# Designing a minibinder against PTS sugar transporter subunit IIA

How can a small protein cover a greasy patch while satisfying the charged and polar groups around it? That is the problem at this site on PTS sugar transporter subunit IIA from a Myxococcota bacterium, where hydrophobic helix and loop residues lie beside arginine, lysine and serine.

Target sequence: MNLRKVLKKSNICVNLSGKDKPAVLGELLDVIMAGGAVKDRDAAYRALIEREEKMSTGMELGIAIPHARTDAVSDLQVAIGVHPTGIDFNSLDGAPCRIFIMTLAPTGRAGPHIQFIAAMSGIFSDPQKRESILNAKSAGEALSVLL

Starting binder: RKKKALKVEEDIPPGLRIVVFKEGKITFYLIYNEKSDKWILIEEDEDGDLYISFISEEEAEELLQ

Backbone model:
């Protein structure tokens, strides 16, 4: 996977402001929408909500991985978001989530989706990388930590 | 005794290793970060939904048997 093709400054928001799960999902989707590669926002949003309703994507350590398979995209679309104070995302450890790794992938194509999550695995396993992401003052600063 | 068909993914970022195996209709991706010595498990169901968990080295070793 060429990470620089899928993750640019325009895919990163370091100051998410949503107050709940639906608002943050919409905010992250709007980050993806700015790239112009989503055919149908309403379909993508429904897919994200429906996936989240099956089982929360809030993990541990303040991290959530909202994702959906939808034909509203033709290839992998991603967004990275940081919420300054965190929101309740029904996470596995009950803690608020502050780092969001959103992916949208077309149906029938799993490989690039998995490779992107693997590339972001440093956020899960490296406390210093997590702290750097949480303290980033701009999308560019966050991007340099992730690449 | 059970055996798994393991596949190691190639063409991934340096310092990462992804082992893929299946049990029934569920695909498992076991991600190892060589620098941090940490493991992540991703389960993909037949609908393409992902379920992600941190696992211990012991749990990862059991899955790789």
């Amino acid at each position: 996977m060429n990470l620089r093709k899928v993750l640019k400054k325009s895919n990163i928001c370091v100051n998410l402001s949503g107050k709940d799960k639906p608002a943050v999902l919409g905010e992250l989707l709007d980050v993806i929408m700015a790239g112009g590669a989503v055919k149908d926002r309403d379909a993508a949003y429904r897919a994200l909500i429906e996936r989240e309703e099956k089982m929360s994507t809030g993990m541990e350590l303040g991290i959530a991985i909202p994702h959906a398979r939808t034909d509203a995209v033709s290839d992998l679309q991603v967004a990275i978001g940081v919420h300054p104070t965190g929101i309740d995302f029904n996470s596995l450890d009950g803690a608020p989530c502050r780092i969001f790794i959103m992916t949208l992938a077309p149906t029938g194509r799993a490989g690039p989706h998995i490779q992107f999550i693997a590339a972001m695995s440093g956020i899960f396993s490296d406390p210093q990388k997590r702290e750097s992401i949480l303290n980033a003052k701009s999308a560019g600063e966050a991007l340099s930590v992730l690449l | 005794r059970k055996k798994k068909a393991l596949k190691v993914e190639e063409d991934i970022p340096p310092g990462l290793r992804i082992v893929v195996f299946k049990e029934g209709k569920i695909t498992f991706y076991l991600i190892y970060n060589e620098k941090s010595d940490k493991w992540i498990l991703i389960e993909e169901d037949e609908d393409g939904d992902l379920y992600i968990s941190f696992i211990s080295e012991e749990e990862a070793e059991e899955l790789l048997q």

All structures and effects here are computed rather than measured, with each mutant judged by its predicted interface. The parent is always the best design so far, and residues belong to the binder unless assigned to the target.

## Strands 4 and 5 and their surroundings

What happens when Tyr29Arg in strand 3 joins Gly48Asp and Asp49Glu in strand 5? The mutant ranks lower than the parent. Asp48 gains hydrogen bonds to target Arg69 and Gly108, but the longer Glu49 gives up the salt bridge to target Arg51, keeping that to target Lys54. Packing also thins along strand 5, which may outweigh the gains.

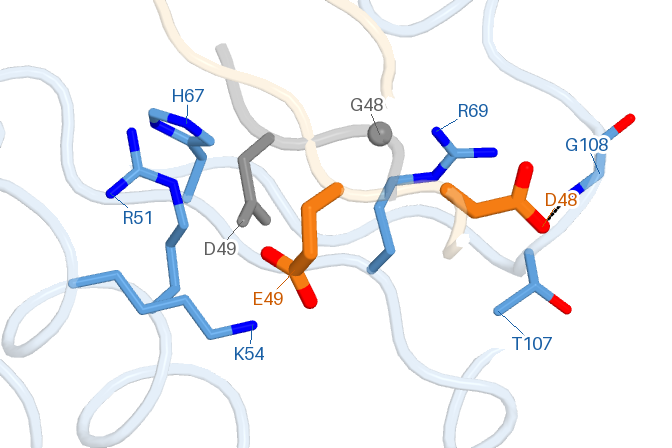
Asp49Glu and Gly48Asp near target Arg51, Lys54 and Arg69, with old side chains gray, new ones orange and target residues blue. Dashes in these pictures mark polar contacts in a single prediction; only those that persist from model to model count as bonds in the text.

How does Ser36Thr, in a loop, fare with Ile52Arg in strand 5? The pair is predicted to be deleterious, and no reliable binding mode emerges. Ile52 nestles against target Met59, Ile65 and Ile117, where burying a charge is probably costly.

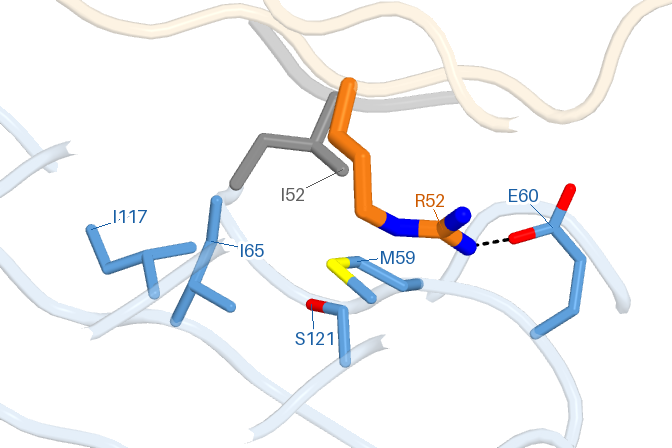
Ile52Arg beside target Met59, Ile65 and Ile117.

What about Asp11Leu in a loop with Ile40Leu in strand 4? The ranking hardly moves. Position 11 loses its backbone hydrogen bond to target Met1, while Leu40 holds target Ser121 but releases target Phe124. A new hydrogen bond from Asn33 to target Gly122 may help compensate.

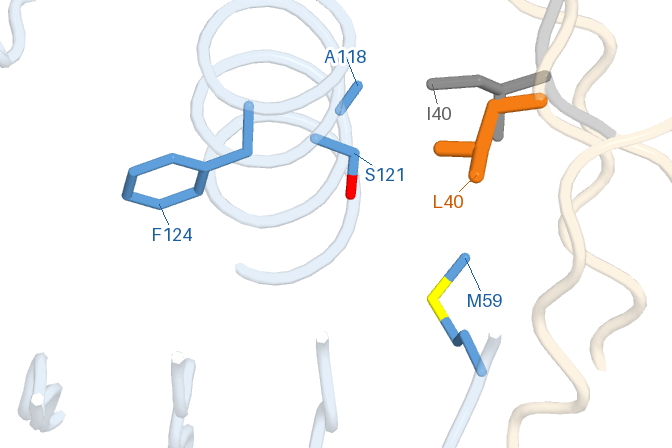
Ile40Leu near target Ser121 and Phe124.

What follows from Tyr29Val, Lys38Ser and Phe54Arg, spread across the sheet? This is a poorer predicted binder, with an uncertain placement. In the parent, Tyr29 meets target Ile114, Lys38 meets target Ser125, and Phe54 covers target Glu60, Leu61 and Phe124. Either the shorter side chains or the new charge could undermine that packing.

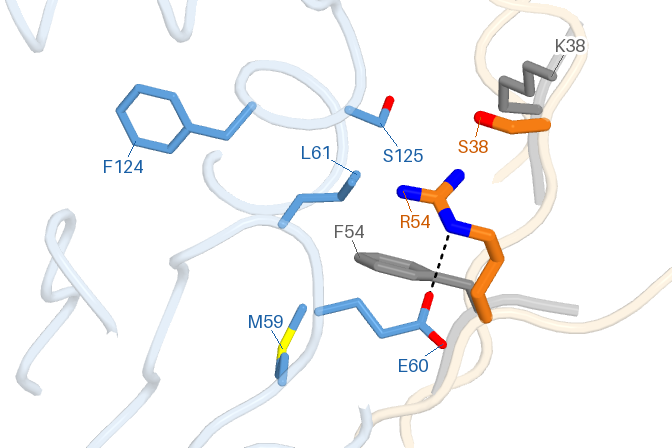
Phe54Arg and Lys38Ser near target Leu61, Phe124 and Ser125.

Do Asp47Glu, in the loop before strand 5, and Phe54Leu matter? Together they are predicted to be neutral. Glu47 reaches a salt bridge with target Lys54, whereas the smaller Leu54 only grazes target Leu61 and Phe124. Gain and loss may cancel.

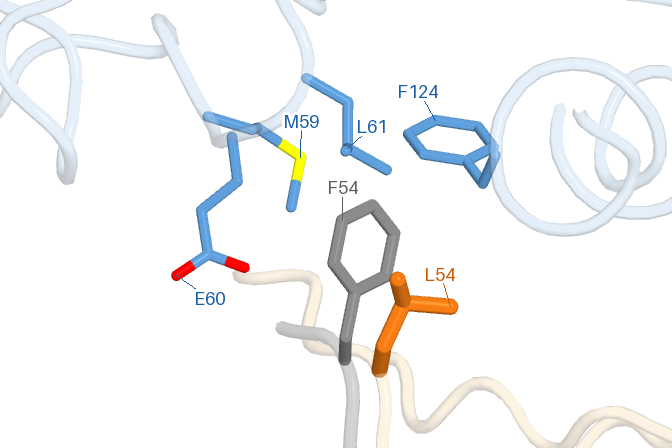
Phe54Leu beside target Leu61 and Phe124.

Where do Tyr29Leu and Ile40Lys leave the design? It is expected to be a far weaker binder, and it cannot be placed with confidence. Lysine is the likelier cause, since it puts a charge where isoleucine lay against target Ser121 and Phe124, though losing the tyrosine ring may contribute.

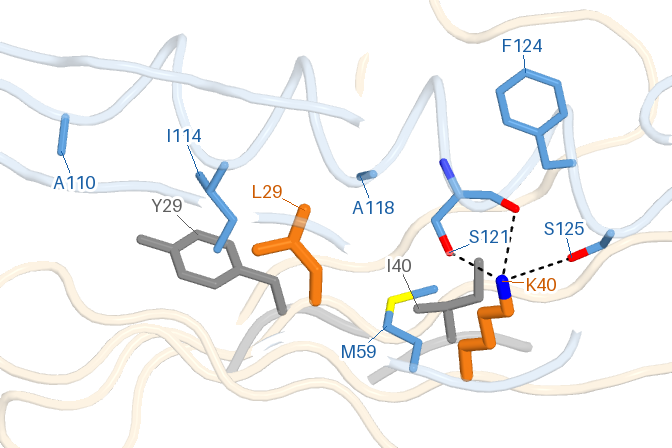
Ile40Lys and Tyr29Leu near target Ile114, Ser121 and Phe124.

What is the effect of Ile18Asp in strand 2 with Leu50Ala in strand 5? The mutant is predicted to bind more weakly. Ala50 retains backbone hydrogen bonds to target Arg51 and His67 but lacks leucine's packing against target His67, His113 and Ile114. Position 18 leaves target Ala118 and the binder shifts, suggesting that backbone pairing needs hydrophobic support.

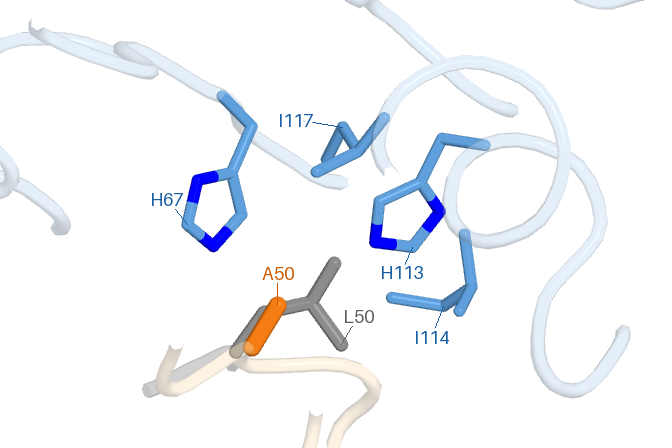
Leu50Ala beside target His67, His113 and Ile114.

How do Tyr29Thr and Phe54Trp perform together? They yield a poorer predicted binder. Trp54 lies against target Met59 and Glu60, without phenylalanine's contacts to target Leu61 and Phe124. Thr29 still touches target Ile114, but Leu50 no longer does. Either substitution could be responsible.

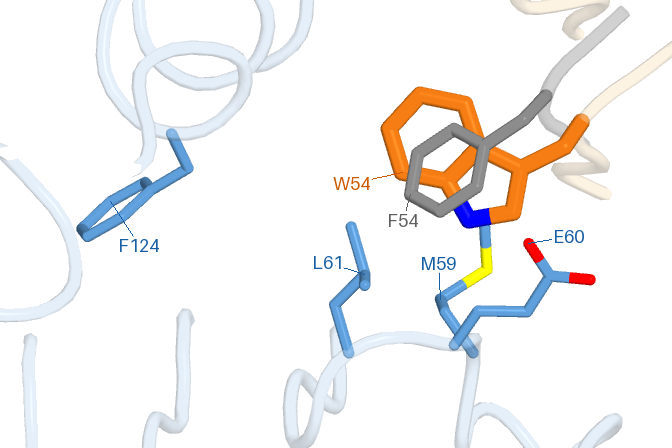
Phe54Trp near target Met59, Glu60, Leu61 and Phe124.

And Glu44Pro in strand 4 with Ile52Glu? The design ranks lower, with no dependable docking. Proline suits strands poorly and cannot replace Glu44's salt bridge to target Arg69. Glutamate at 52, like arginine earlier, probably mismatches the hydrophobic patch around target Ile65.

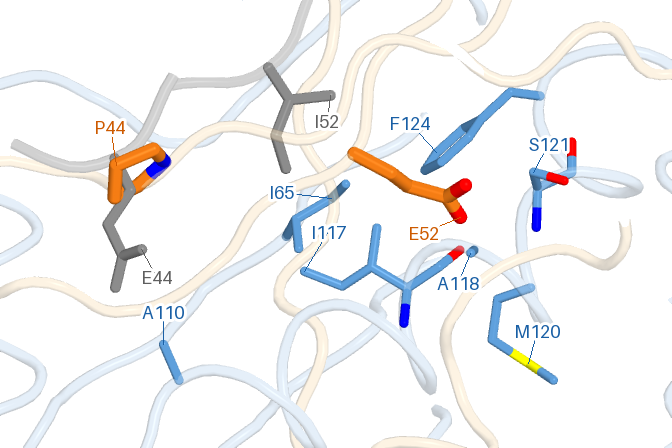
Ile52Glu and Glu44Pro, overlaid on the parent's pose, near target Ile65, Ile117 and Phe124.

## The target's helix face and basic rim

What comes of Leu16Tyr in strand 2 with Gly48Glu and Asp49Glu? Predicted binding stays about the same. Tyr16 adds hydrogen bonds to the backbone of target Ala118 and Ala119, and Glu48 forms a salt bridge with target Arg69. These gains may be offset because position 49 again loses target Arg51, and Ile18, Ile40 and Leu50 shed some packing.

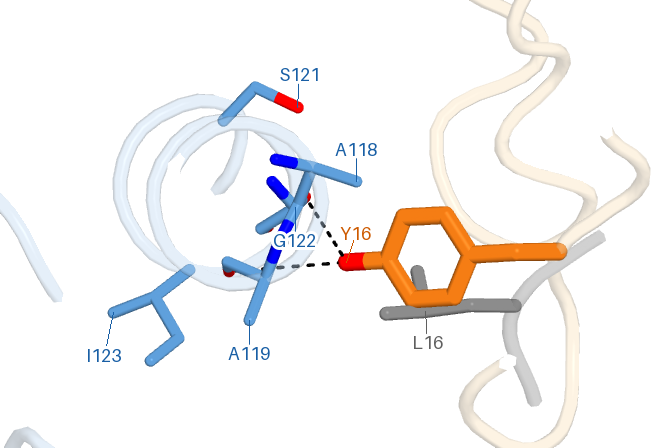
Leu16Tyr beside target Ala118, Ala119 and Gly122.

How does the design respond to Leu16Val with Tyr51Ser in strand 5? It ranks about level with the parent. Val16 draws back from target Ala118, and Ser51 scarcely reaches target Arg51 and Met55, where tyrosine rested. Neither original side chain seems essential.

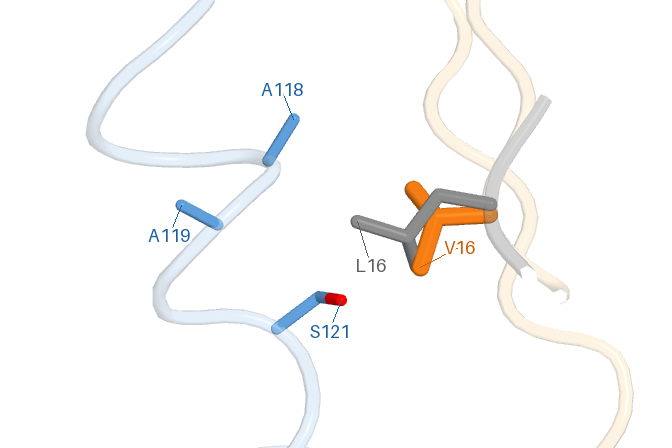
Leu16Val near target Ala118 and Ser121.

What do Ile12Ala, in a loop, and Tyr51Met bring? The mutant is a better predicted binder and becomes the parent. Met51 keeps the contact with target Met55 but drops target Arg51, and Phe54 gains target Ser125. Position 12 has no lasting contact before or after. Flexible, nonpolar methionine may suit its neighbor, but the contacts do not clearly explain the gain.

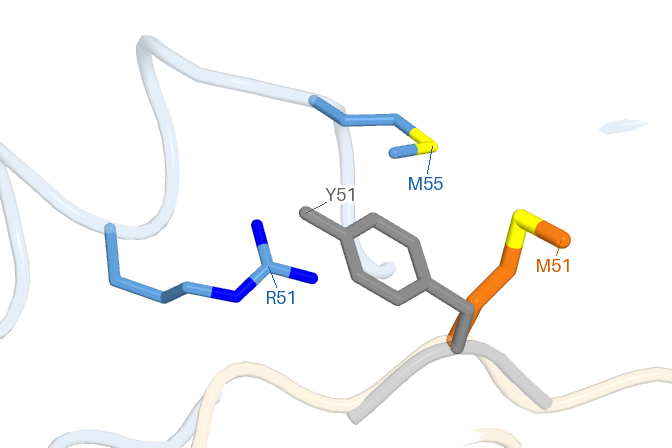
Tyr51Met beside target Arg51 and Met55.

What if Asp11Tyr, Leu16Lys and Glu44Gly come next? Binding is predicted to be much weaker, and the complex has no trustworthy arrangement. Glycine removes the salt bridge to target Arg69 and may loosen strand 4, while lysine brings a charge beside target Ala118. Their effects cannot be separated from that of Tyr11.

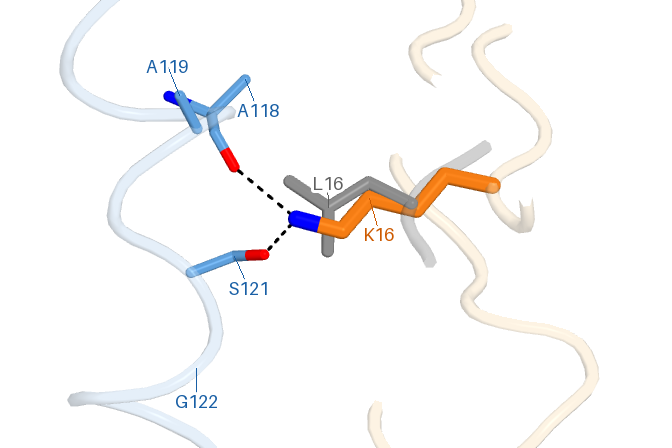
Leu16Lys near target Ala118, Ala119 and Gly122.

How do Gly48Tyr and Asp49Leu compare with the parent? They are predicted to be deleterious. Tyr48 leans on target Arg69 and Leu49 on target Arg51 and Lys54, but the salt bridge to that lysine disappears, as does Leu50's backbone hydrogen bond to target Arg51. This basic rim appears to prefer an acidic partner.

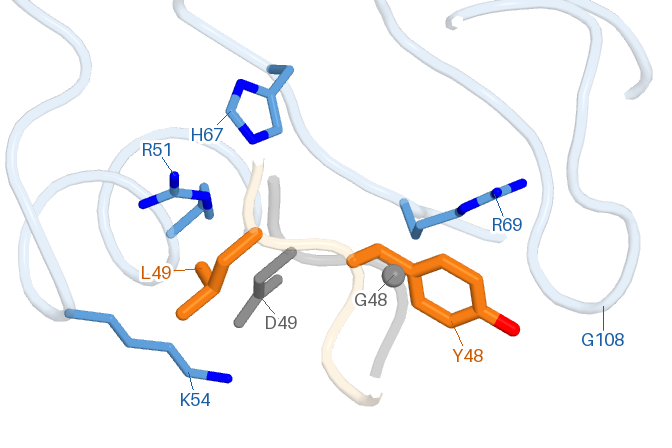
Asp49Leu and Gly48Tyr near target Arg51, Lys54 and Arg69.

## The target's helix end and nearby loops

What results from Val8Thr in strand 1 with Ser36Thr? The mutant ranks higher, and both substitutions are carried forward. Thr36 preserves serine's hydrogen bond to target Ser125 and, with its extra methyl group, also touches target Asp126. Position 8 makes no persistent contact, though an indirect effect is possible. In hindsight, Ile52Arg probably caused the earlier setback involving Ser36Thr.

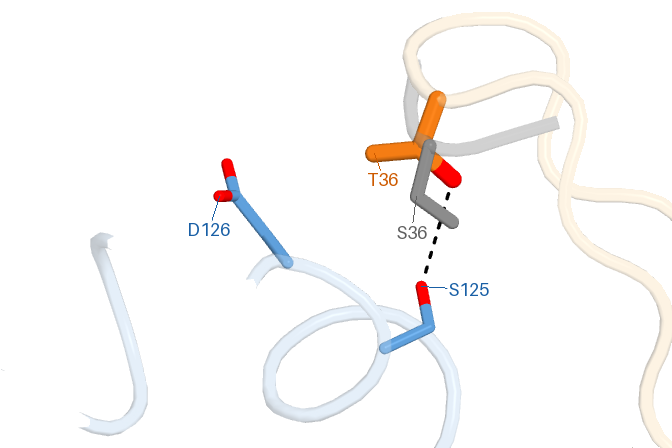
Ser36Thr beside target Ser125 and Asp126.

What happens when Leu16Glu, Ile40Leu and Phe54Trp are combined? The mutant is predicted to bind more tightly and replaces the parent. Trp54 keeps the contacts that Phe54 now makes with target Met59, Glu60, Leu61, Ile63 and Ser125, and adds target Ser121. Leu40 stays against target Ser121, while Glu16 only brushes target Ala118. The larger ring may fill this space better, but it ranked lower alongside Tyr29Thr, so any benefit may depend on the surrounding sequence.

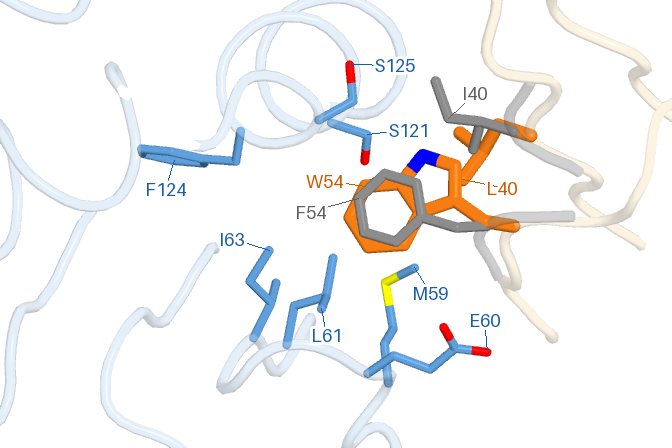
Phe54Trp and Ile40Leu near target Met59, Leu61, Ile63 and Ser121.

## The whole interface

The best design carries Val8Thr, Ile12Ala, Leu16Glu, Ser36Thr, Ile40Leu, Tyr51Met and Phe54Trp. It ranks far higher than the start, and its interface is modelled with confidence.

Final binder: RKKKALKTEEDAPPGERIVVFKEGKITFYLIYNEKTDKWLLIEEDEDGDLMISWISEEEAEELLQ

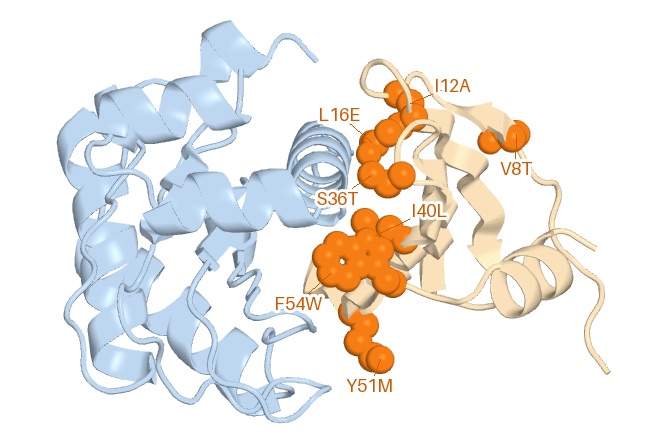
The final complex, with the target pale blue, the binder pale orange and substituted side chains as orange spheres.

The predictions favor a binder anchored by strand 5, with backbone hydrogen bonds from position 50 and hydrophobic side chains alongside: Leu50 against target His67 and Ile114, Ile52 against target Met59, Ile65 and Ile117, and a large nonpolar residue at 54 by target Leu61. Tyr29, Ile31, Ile42 and leucine or isoleucine at 40 extend that surface along the target helix.

At the edges, they favor acids at 44 and 49 facing target Arg69 and Lys54, methionine at 51 beside target Met55, and a small hydroxyl side chain at 36 for target Ser125. Position 16 accepts varied chemistry. Because the substitutions come in groups, each preference is an inference, but the predictions argue against charges at 40 and 52, arginine at 54, shrinking Leu50 or removing the acids at 44 and 49.